# Nanobody substitutions at the surface of a Vibrio DUF3805 protein

The binder covers a sheet of strands, its bordering loops and one helix on the target, a DUF3805 domain-containing protein from Vibrio. The strands present aromatic and aliphatic side chains, while the rim carries many acidic ones. All structures here are computed, and whether a change helps or hurts binding is a prediction that no experiment has checked.

Target: MSQYVHDGWSISLKNEWHSDNDENLVSFYDPQGHGVLQVSSYTKNTLVTESDLKELAREHIEAGARFKSYEQSGSQVITLAFGFDGIFWQYWYISIGSSALVVTYNCAEEDRNIEIESVKSMVSTIKAT

Starting nanobody: QVQLVESGGGLVQAGGSLRLSCAASGSISSIFSMGWYRQAPGKQRELVAVIFYTGFTIYADSVEGRSTISSDNAKNTVYLQLSSLKPEDTAVYYCNAALISRRALEGLQDYWGQGTQVTVSS

Computed backbone of the complex, before any changes:
């Protein structure tokens, strides 16, 4: 695995995965793969709370999406998955101090089980720098 | 494709107010978020405020209490009201939109406006 470092956070990537940094939105993908993992960061005036993360996820939770809440490397995480119009989505909302990270993976619905475990493995390495 | 057009910038005296507008046009898919960033000479672009499709907002520390972001979803338009302006608010203000692609493998798509100058005189 190789490490990608951005302003305030890092992720460890599997070797096949490339990065494309577009200012506020970083995209990670395997050129021979099935989907795209993206990270964006939003820094607020106070520490990001679990309540803030739930507000970001609110419409999906209210629409009945099952969600999980946990901690990794001192960061609160809310994750959920859903399908929409033939596309599979997995979201992670992660607090790092005063920054909320919005992490998304998507692929074609029929491919949802092909690389998601590799993606979850990489997302589990996200931490403050 | 998608164009973001900012308006409302200009020269204003310290203590004054401005309202910035940003209209999105073109092939507008689902909007995930719209927001405002700014860049002063010699500095990195920084978040000012963002509004998510849920109505949730985030404000940078530097503008907390002096700014309000709002949206008019029918017009695909976001507004930033800035008040109690200071010379350090002088910057180019950029509109940003993240849209949810309807096509697999495209994910979220990030779009930027051309920027509008805000100059706050002392």
């Amino acid at each position: 695995m190789s490490q990608y470092v951005h302003d305030g956070w890092s992720i460890s990537l599997k070797n096949e995965w490339h990065s494309d940094n577009d200012e506020n939105l970083v995209s990670f993908y395997d050129p021979q793969g099935h989907g795209v993992l993206q990270v964006s960061s939003y820094t607020k005036n106070t520490l990001v709370t679990e309540s803030d993360l739930k507000e970001l996820a609110r419409e999906h939770i209210e629409a009945g999406a099952r969600f999980k809440s946990y901690e990794q490397s001192g960061s609160q995480v809310i994750t959920l998955a859903f399908g929409f119009d033939g596309i599979f989505w997995q979201y992670w909302y992660i607090s790092i101090g005063s920054s909320a990270l919005v992490v998304t993976y998507n692929c074609a619905e029929e491919d949802r089980n092909i690389e998601i475990e590799s993606v979850k493995s990489m997302v589990s390495t996200i931490k403050a720098t | 494709q998608v164009q973001l057009v900012e308006s409302g910038g200009g020269l204003v005296q310290a203590g004054g107010s401005l309202r910035l507008s940003c209209a999105a046009s073109g092939s507008i898919s689902s909007i995930f978020s719209m927001g405002w960033y700014r860049q002063a000479p010699g500095k990195q672009r920084e978040l000012v405020a963002v509004i998510f499709y849920t109505g949730f907002t985030i404000y940078a520390d530097s503008v907390e209490g002096r700014s309000t972001i709002s949206s008019d979803n029918a017009k695909n338009t976001v507004y930033l009201q800035l008040s109690s302006l200071k010379p350090e608010d002088t910057a180019v203000y950029y509109c940003n939109a993240a849209l949810i692609s309807r096509r697999a493998l495209e994910g979220l798509q990030d779009y930027w406006g051309q920027g509008t100058q805000v100059t706050v005189s002392s």

Numbering runs sequentially along each chain, rather than by an antibody scheme. Of the binder's three recognition loops, CDR1 touches target V102, CDR2 lies against Y42 and the helix spanning D52 to E59, and CDR3 reaches from W89 across to L25. Each mutant is made from the running best and compared with it.

## The helix edge

Q: What does T54N do in the binder's CDR2?

A: It is predicted to improve binding. Threonine offers only a backbone hydrogen bond to target R58. Asparagine keeps this, packs against R58 and E59, and hydrogen-bonds to E59 and the backbone of E55. Although binder Y53 stops packing on E59, the amide seems well suited to this polar edge. T54N enters the running best.

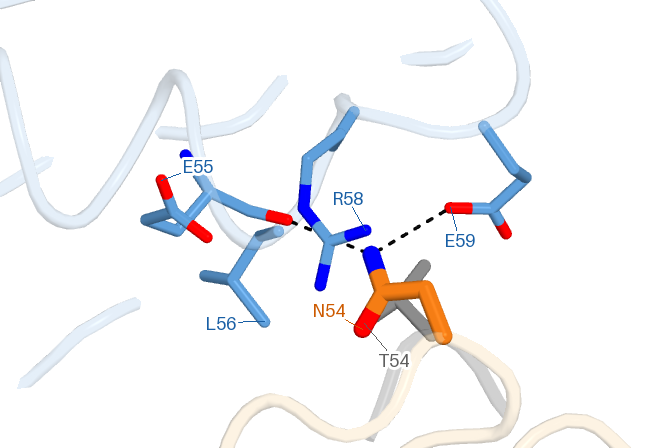
T54N beside target E55, L56, R58 and E59, with the old side chain gray, the new one orange and target residues blue. Throughout, dashed lines are the polar contacts of just the one model drawn; only those that persist from model to model count as bonds in the text.

## CDR3 across the sheet

Q: How do S101W and D110V fare together?

A: The mutant is inferior by the score and is dropped. Tryptophan, like serine, only grazes target W89, and valine packs on target L25 as aspartate does. Elsewhere, binder E64 gains a hydrogen bond to target N45 and binder R102 packs on F84, while binder L105 loses H34. Neither new side chain adds a contact, and their effects cannot be separated.

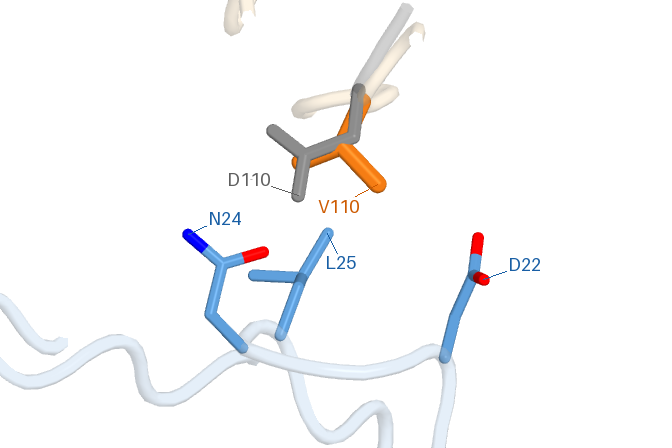
D110V with target D22, N24 and L25.

Q: What follows from I100Y with L105S?

A: The pair is predicted to impair binding and is not kept. Tyrosine retains isoleucine's packing on target W89 and adds packing and a hydrogen bond with Y91. Serine trades leucine's packing on target H34 and G35 for hydrogen bonds to the H34 backbone and, through its own backbone, to N106. These plausible contacts do not explain the decline.

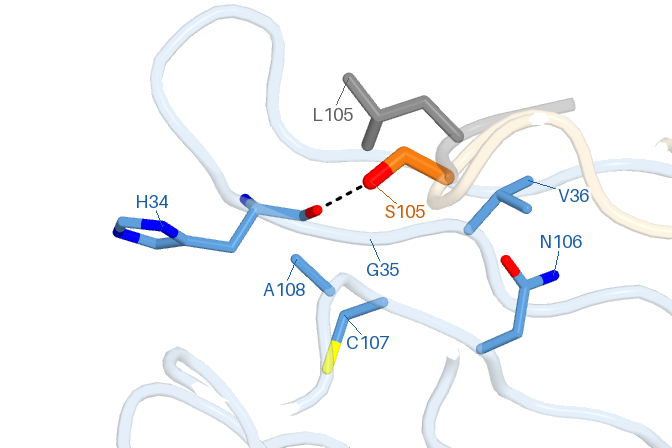
L105S among target H34, G35, V36, N106, C107 and A108.

Q: What is the effect of reversing a CDR3 charge with R102D?

A: It is predicted to be deleterious, so arginine stays. Arginine brushes target F84, D85 and I87, whereas aspartate brushes only I87. Placing an acid near D85 may be unfavorable.

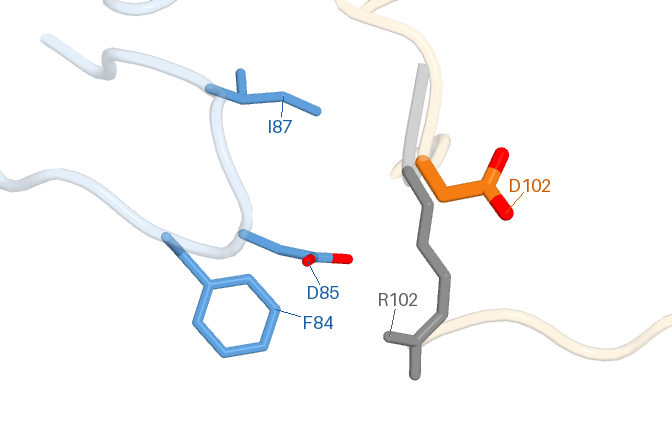
R102D near target F84, D85 and I87.

Q: And R103V, next along the loop?

A: This mutant is far inferior by the score and is rejected. Arginine only lightly touches target I87 and N106, yet with valine the binder shifts and position 103 has no steady contact. In CDR2, N54 loses its packing on target E59, and Y59 its backbone bond with target N45. Arginine may support the loop's shape or complement the acidic target.

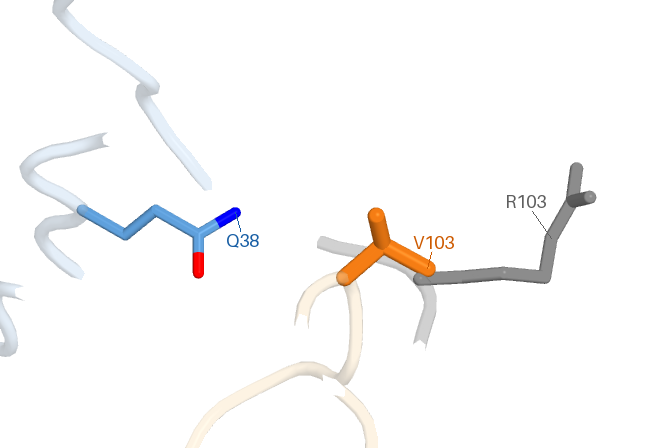
R103V with target Q38, the old binder laid onto the new pose.

Q: What happens when L105G removes a side chain?

A: Predicted binding improves, and L105G is carried forward. Leucine's packing on target H34 and G35 disappears, while glycine makes a backbone hydrogen bond to N106. Glycine can adopt backbone angles that other residues resist, which may let the loop settle more comfortably.

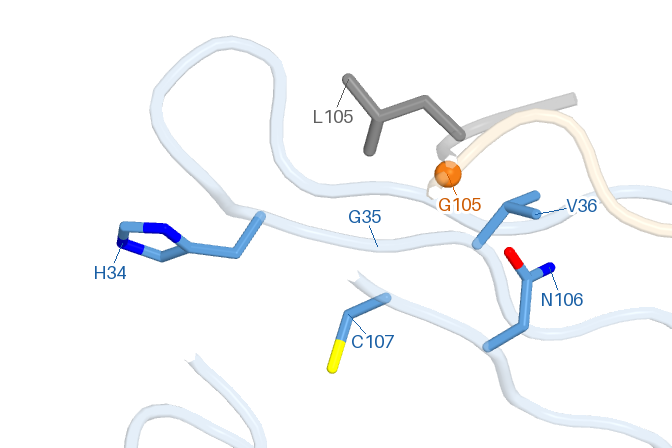
L105G beside target H34, G35, V36, N106 and C107.

Q: How does L108S fare in the same loop?

A: It is predicted to be strongly deleterious and is discarded. Leucine makes a backbone hydrogen bond to target Q38, but with serine no reliable binding arrangement emerges. Serine has the same backbone, so the hydrophobic side chain probably helps hold the loop in place.

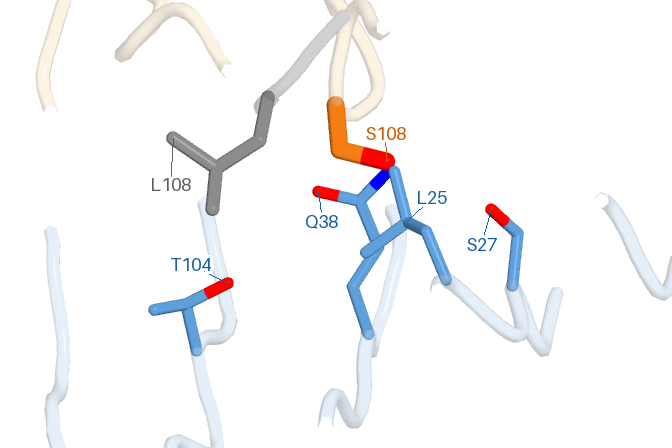
L108S laid onto the earlier design's pose, with target L25, S27, Q38 and T104.

Q: What about L108I?

A: The predicted effect is neutral, and leucine remains. Isoleucine preserves the backbone bond to target Q38. Taken with the serine result, this suggests that hydrophobic bulk matters more than its exact branching.

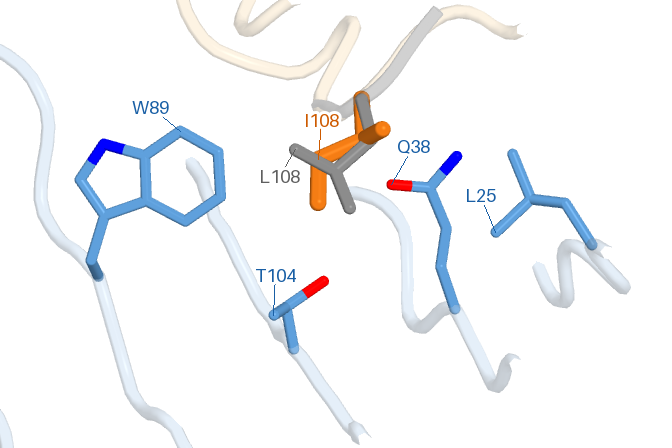
L108I with target L25, Q38, W89 and T104.

## Around target Y42 and the neighboring loop

Q: What do S33D in CDR1 and I58T in CDR2 do together?

A: They are predicted to impair binding severely and are not kept. Beforehand, S33 grazes target Y42 and I58 packs on Y42 and K44. The mutant cannot be placed with confidence. Burying a charge beside the ring or shrinking its hydrophobic cover could each be responsible.

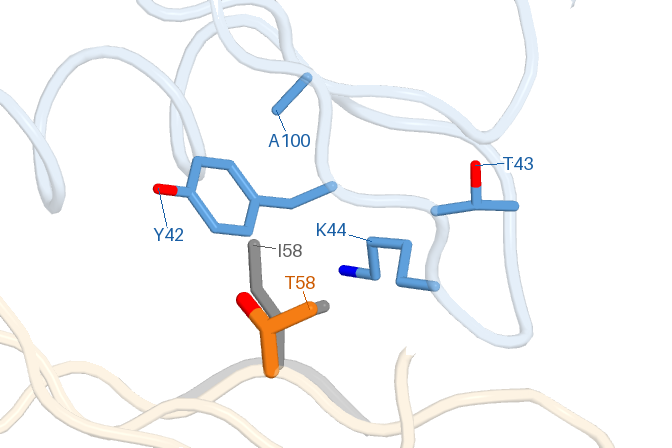
I58T laid onto the earlier design's pose, with target Y42, T43, K44 and A100.

Q: How does the binder respond to F52Y, I58Q and L108Q?

A: The result is far inferior by the score and is set aside. F52 originally packs on target Y42 and L56, I58 on Y42 and K44, and L108 bonds to Q38 through its backbone. The mutant has no dependable pose. Each substitution adds polarity to a hydrophobic position, a plausible cost, though none is isolated.

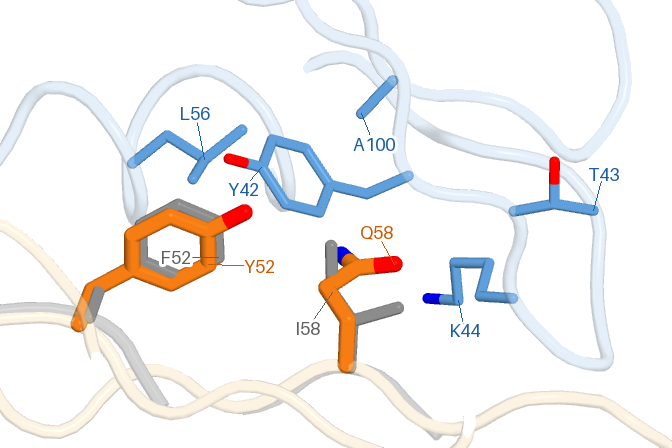
F52Y and I58Q laid onto the earlier design's pose, with target Y42, T43, K44, L56 and A100.

## The CDR2 and CDR3 contact patches

Q: What comes of Y59H in CDR2 with I100L and A104N in CDR3?

A: A large loss of binding is predicted, so all are dropped. Histidine loses tyrosine's backbone bond with target N45, and leucine still packs on W89. Asparagine keeps alanine's contact with target A108 but loses I87, and binder G105 loses its bond to N106. Framework gains, including a salt bridge from binder R45 to target E23, apparently cannot compensate. No single substitution can be blamed.

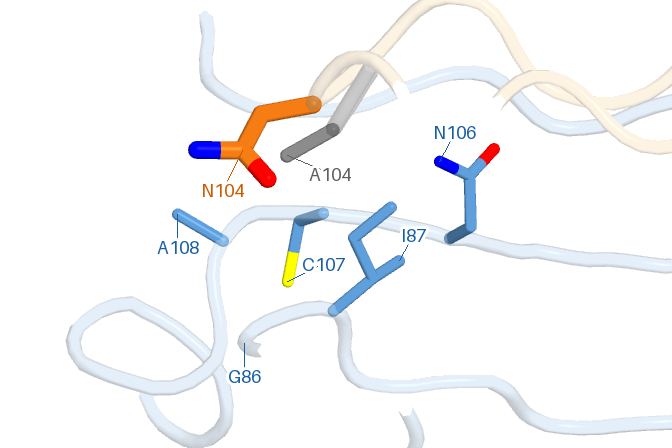
A104N with target G86, I87, N106, C107 and A108.

Q: What is the result of N54M with R102G?

A: The score is essentially level, and the running best stands. Methionine gives up asparagine's hydrogen bonds to the target helix but packs on E59, as binder Y53 now does again. Glycine, like arginine, barely reaches target I87. Packing may replace the lost bonds, or the substitutions may offset each other.

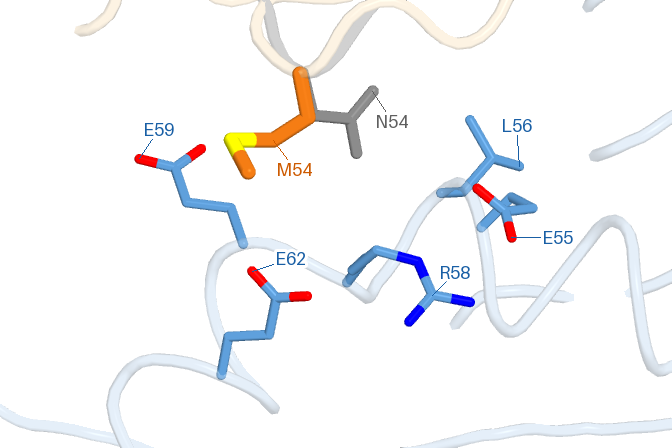
N54M beside target E55, L56, R58, E59 and E62.

Q: What does A104W do on its own?

A: It is predicted to be highly deleterious and is rejected. Alanine rests against target I87 and A108, whereas tryptophan finds no steady contact and the binder moves. The site probably lacks room for so large a ring system.

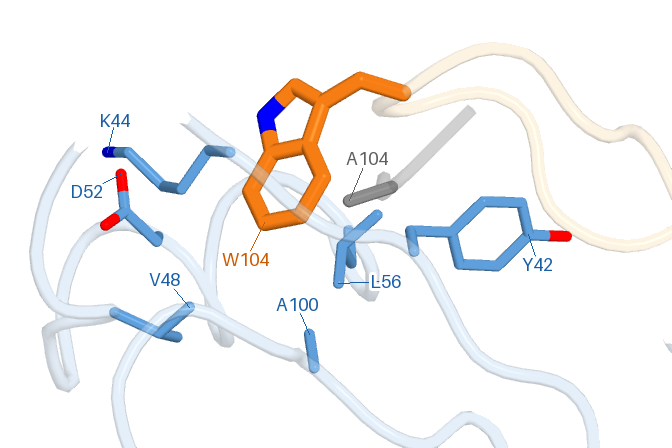
A104W with target Y42, K44, V48, D52, L56 and A100, the old binder laid onto the new pose.

Q: How does V50I in CDR2 combine with R102V in CDR3?

A: The combination is inferior by the score and goes no further. Position 50 still packs on target Y42, and position 102 still skims I87. These unchanged contacts leave the loss unexplained.

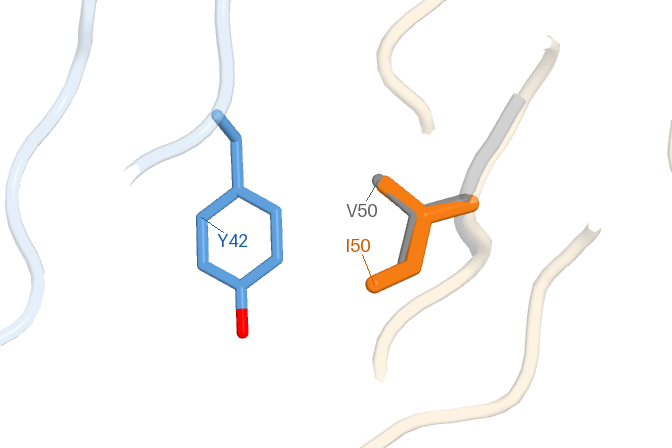
V50I against target Y42.

Q: What about A98L and A104P, both in CDR3?

A: Together they are predicted to be beneficial, and both join the running best. Leucine lightly reaches target L25, S40 and Y42, where alanine had no steady contact. Proline keeps the packing on target I87 and A108. Binder G107 gains a backbone bond to N106 and binder L108 packs on W89, although binder Y59 loses its backbone bond with N45. Better filling or a stiffer loop could account for the gain.

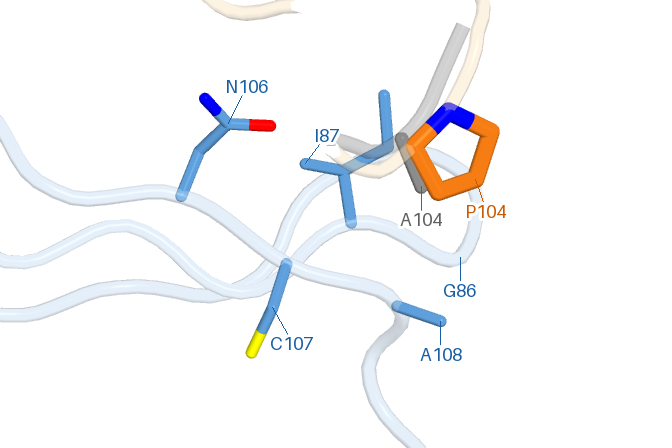
A104P with target G86, I87, N106, C107 and A108.

## The polar rim

Q: What is the effect of S33N in CDR1 with Q109L and D110N in CDR3?

A: The mutant is superior by the score, and all three are carried forward. N33 hydrogen-bonds to target Y42, which serine only grazed. Position 109 has no steady contact either way. D110 sits near the like charge of target D22, whereas N110 hydrogen-bonds to D22 and N24 and still packs on L25. Binder R45 gains a salt bridge with target E23, and binder F32 and L108 add packing on T104 and Q38 respectively, while G107 loses its bond to N106. Replacing repulsion with hydrogen bonds is a likely contributor, but it is not tested alone.

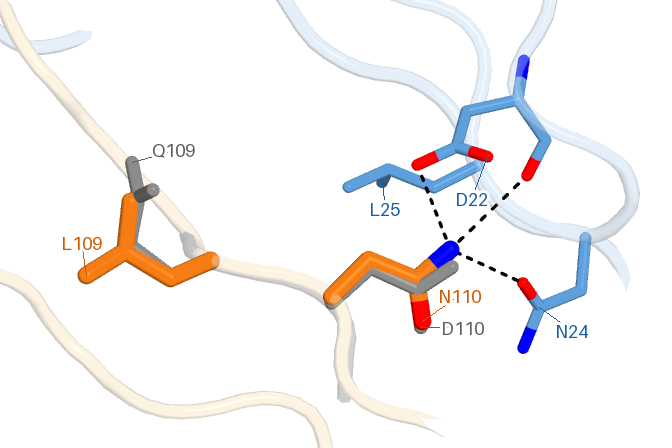
D110N and Q109L with target D22, N24 and L25.

Q: How do N54Q in CDR2 and E106M in CDR3 fare?

A: They are predicted to be neutral and are not adopted. Glutamine keeps the backbone bond to target R58 and the packing on E59, but loses asparagine's other helix contacts. Methionine, like glutamate, only brushes target V36, Q38 and N106. Binder G107 regains its bond to N106 as L108 stops packing on Q38, so gains and losses may balance.

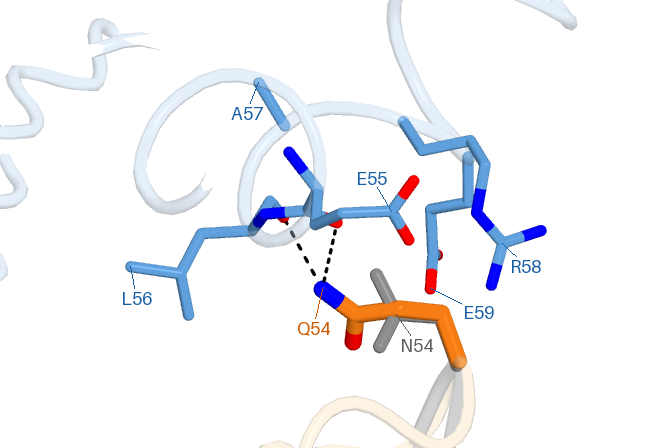
N54Q beside target E55, L56, A57, R58 and E59.

## The whole interface

The overall best carries S33N, T54N, A98L, A104P, L105G, Q109L and D110N. It is far superior to the start by the score, and its interface is predicted with confidence.

Final nanobody: QVQLVESGGGLVQAGGSLRLSCAASGSISSIFNMGWYRQAPGKQRELVAVIFYNGFTIYADSVEGRSTISSDNAKNTVYLQLSSLKPEDTAVYYCNALLISRRPGEGLLNYWGQGTQVTVSS

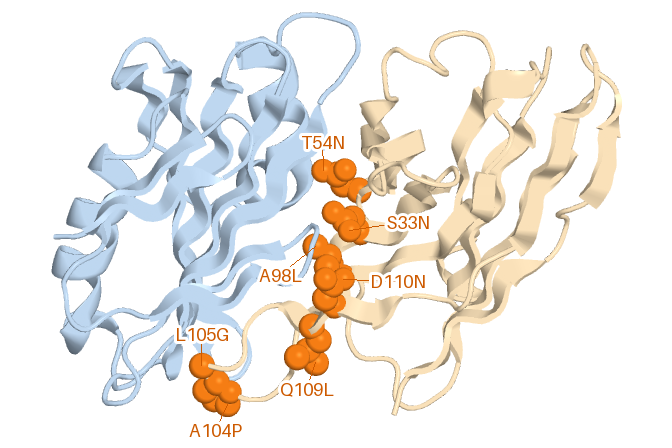
The final complex, with the target pale blue, the binder pale orange and side chains that differ from the start as orange spheres.

The predictions favor hydrophobic cover over the target's sheet: binder L47, V50, F52 and I58 around Y42, F32 on V102, and I100 on W89. Binder position 108 suits leucine or isoleucine. Position 104 suits compact alanine or proline against target I87 and A108, followed by glycine at 105, and R103 is worth keeping despite its sparse contacts.

Neutral amides are favored at polar sites. Binder N54 meets the helix, though methionine and glutamine are tolerated in combinations. N33 at target Y42 and N110 at target D22 have support as part of a group.

The predictions argue against tryptophan at binder position 104, valine at 103, serine at 108 and aspartate at 102 and, less directly, against making positions 52 and 58 more polar.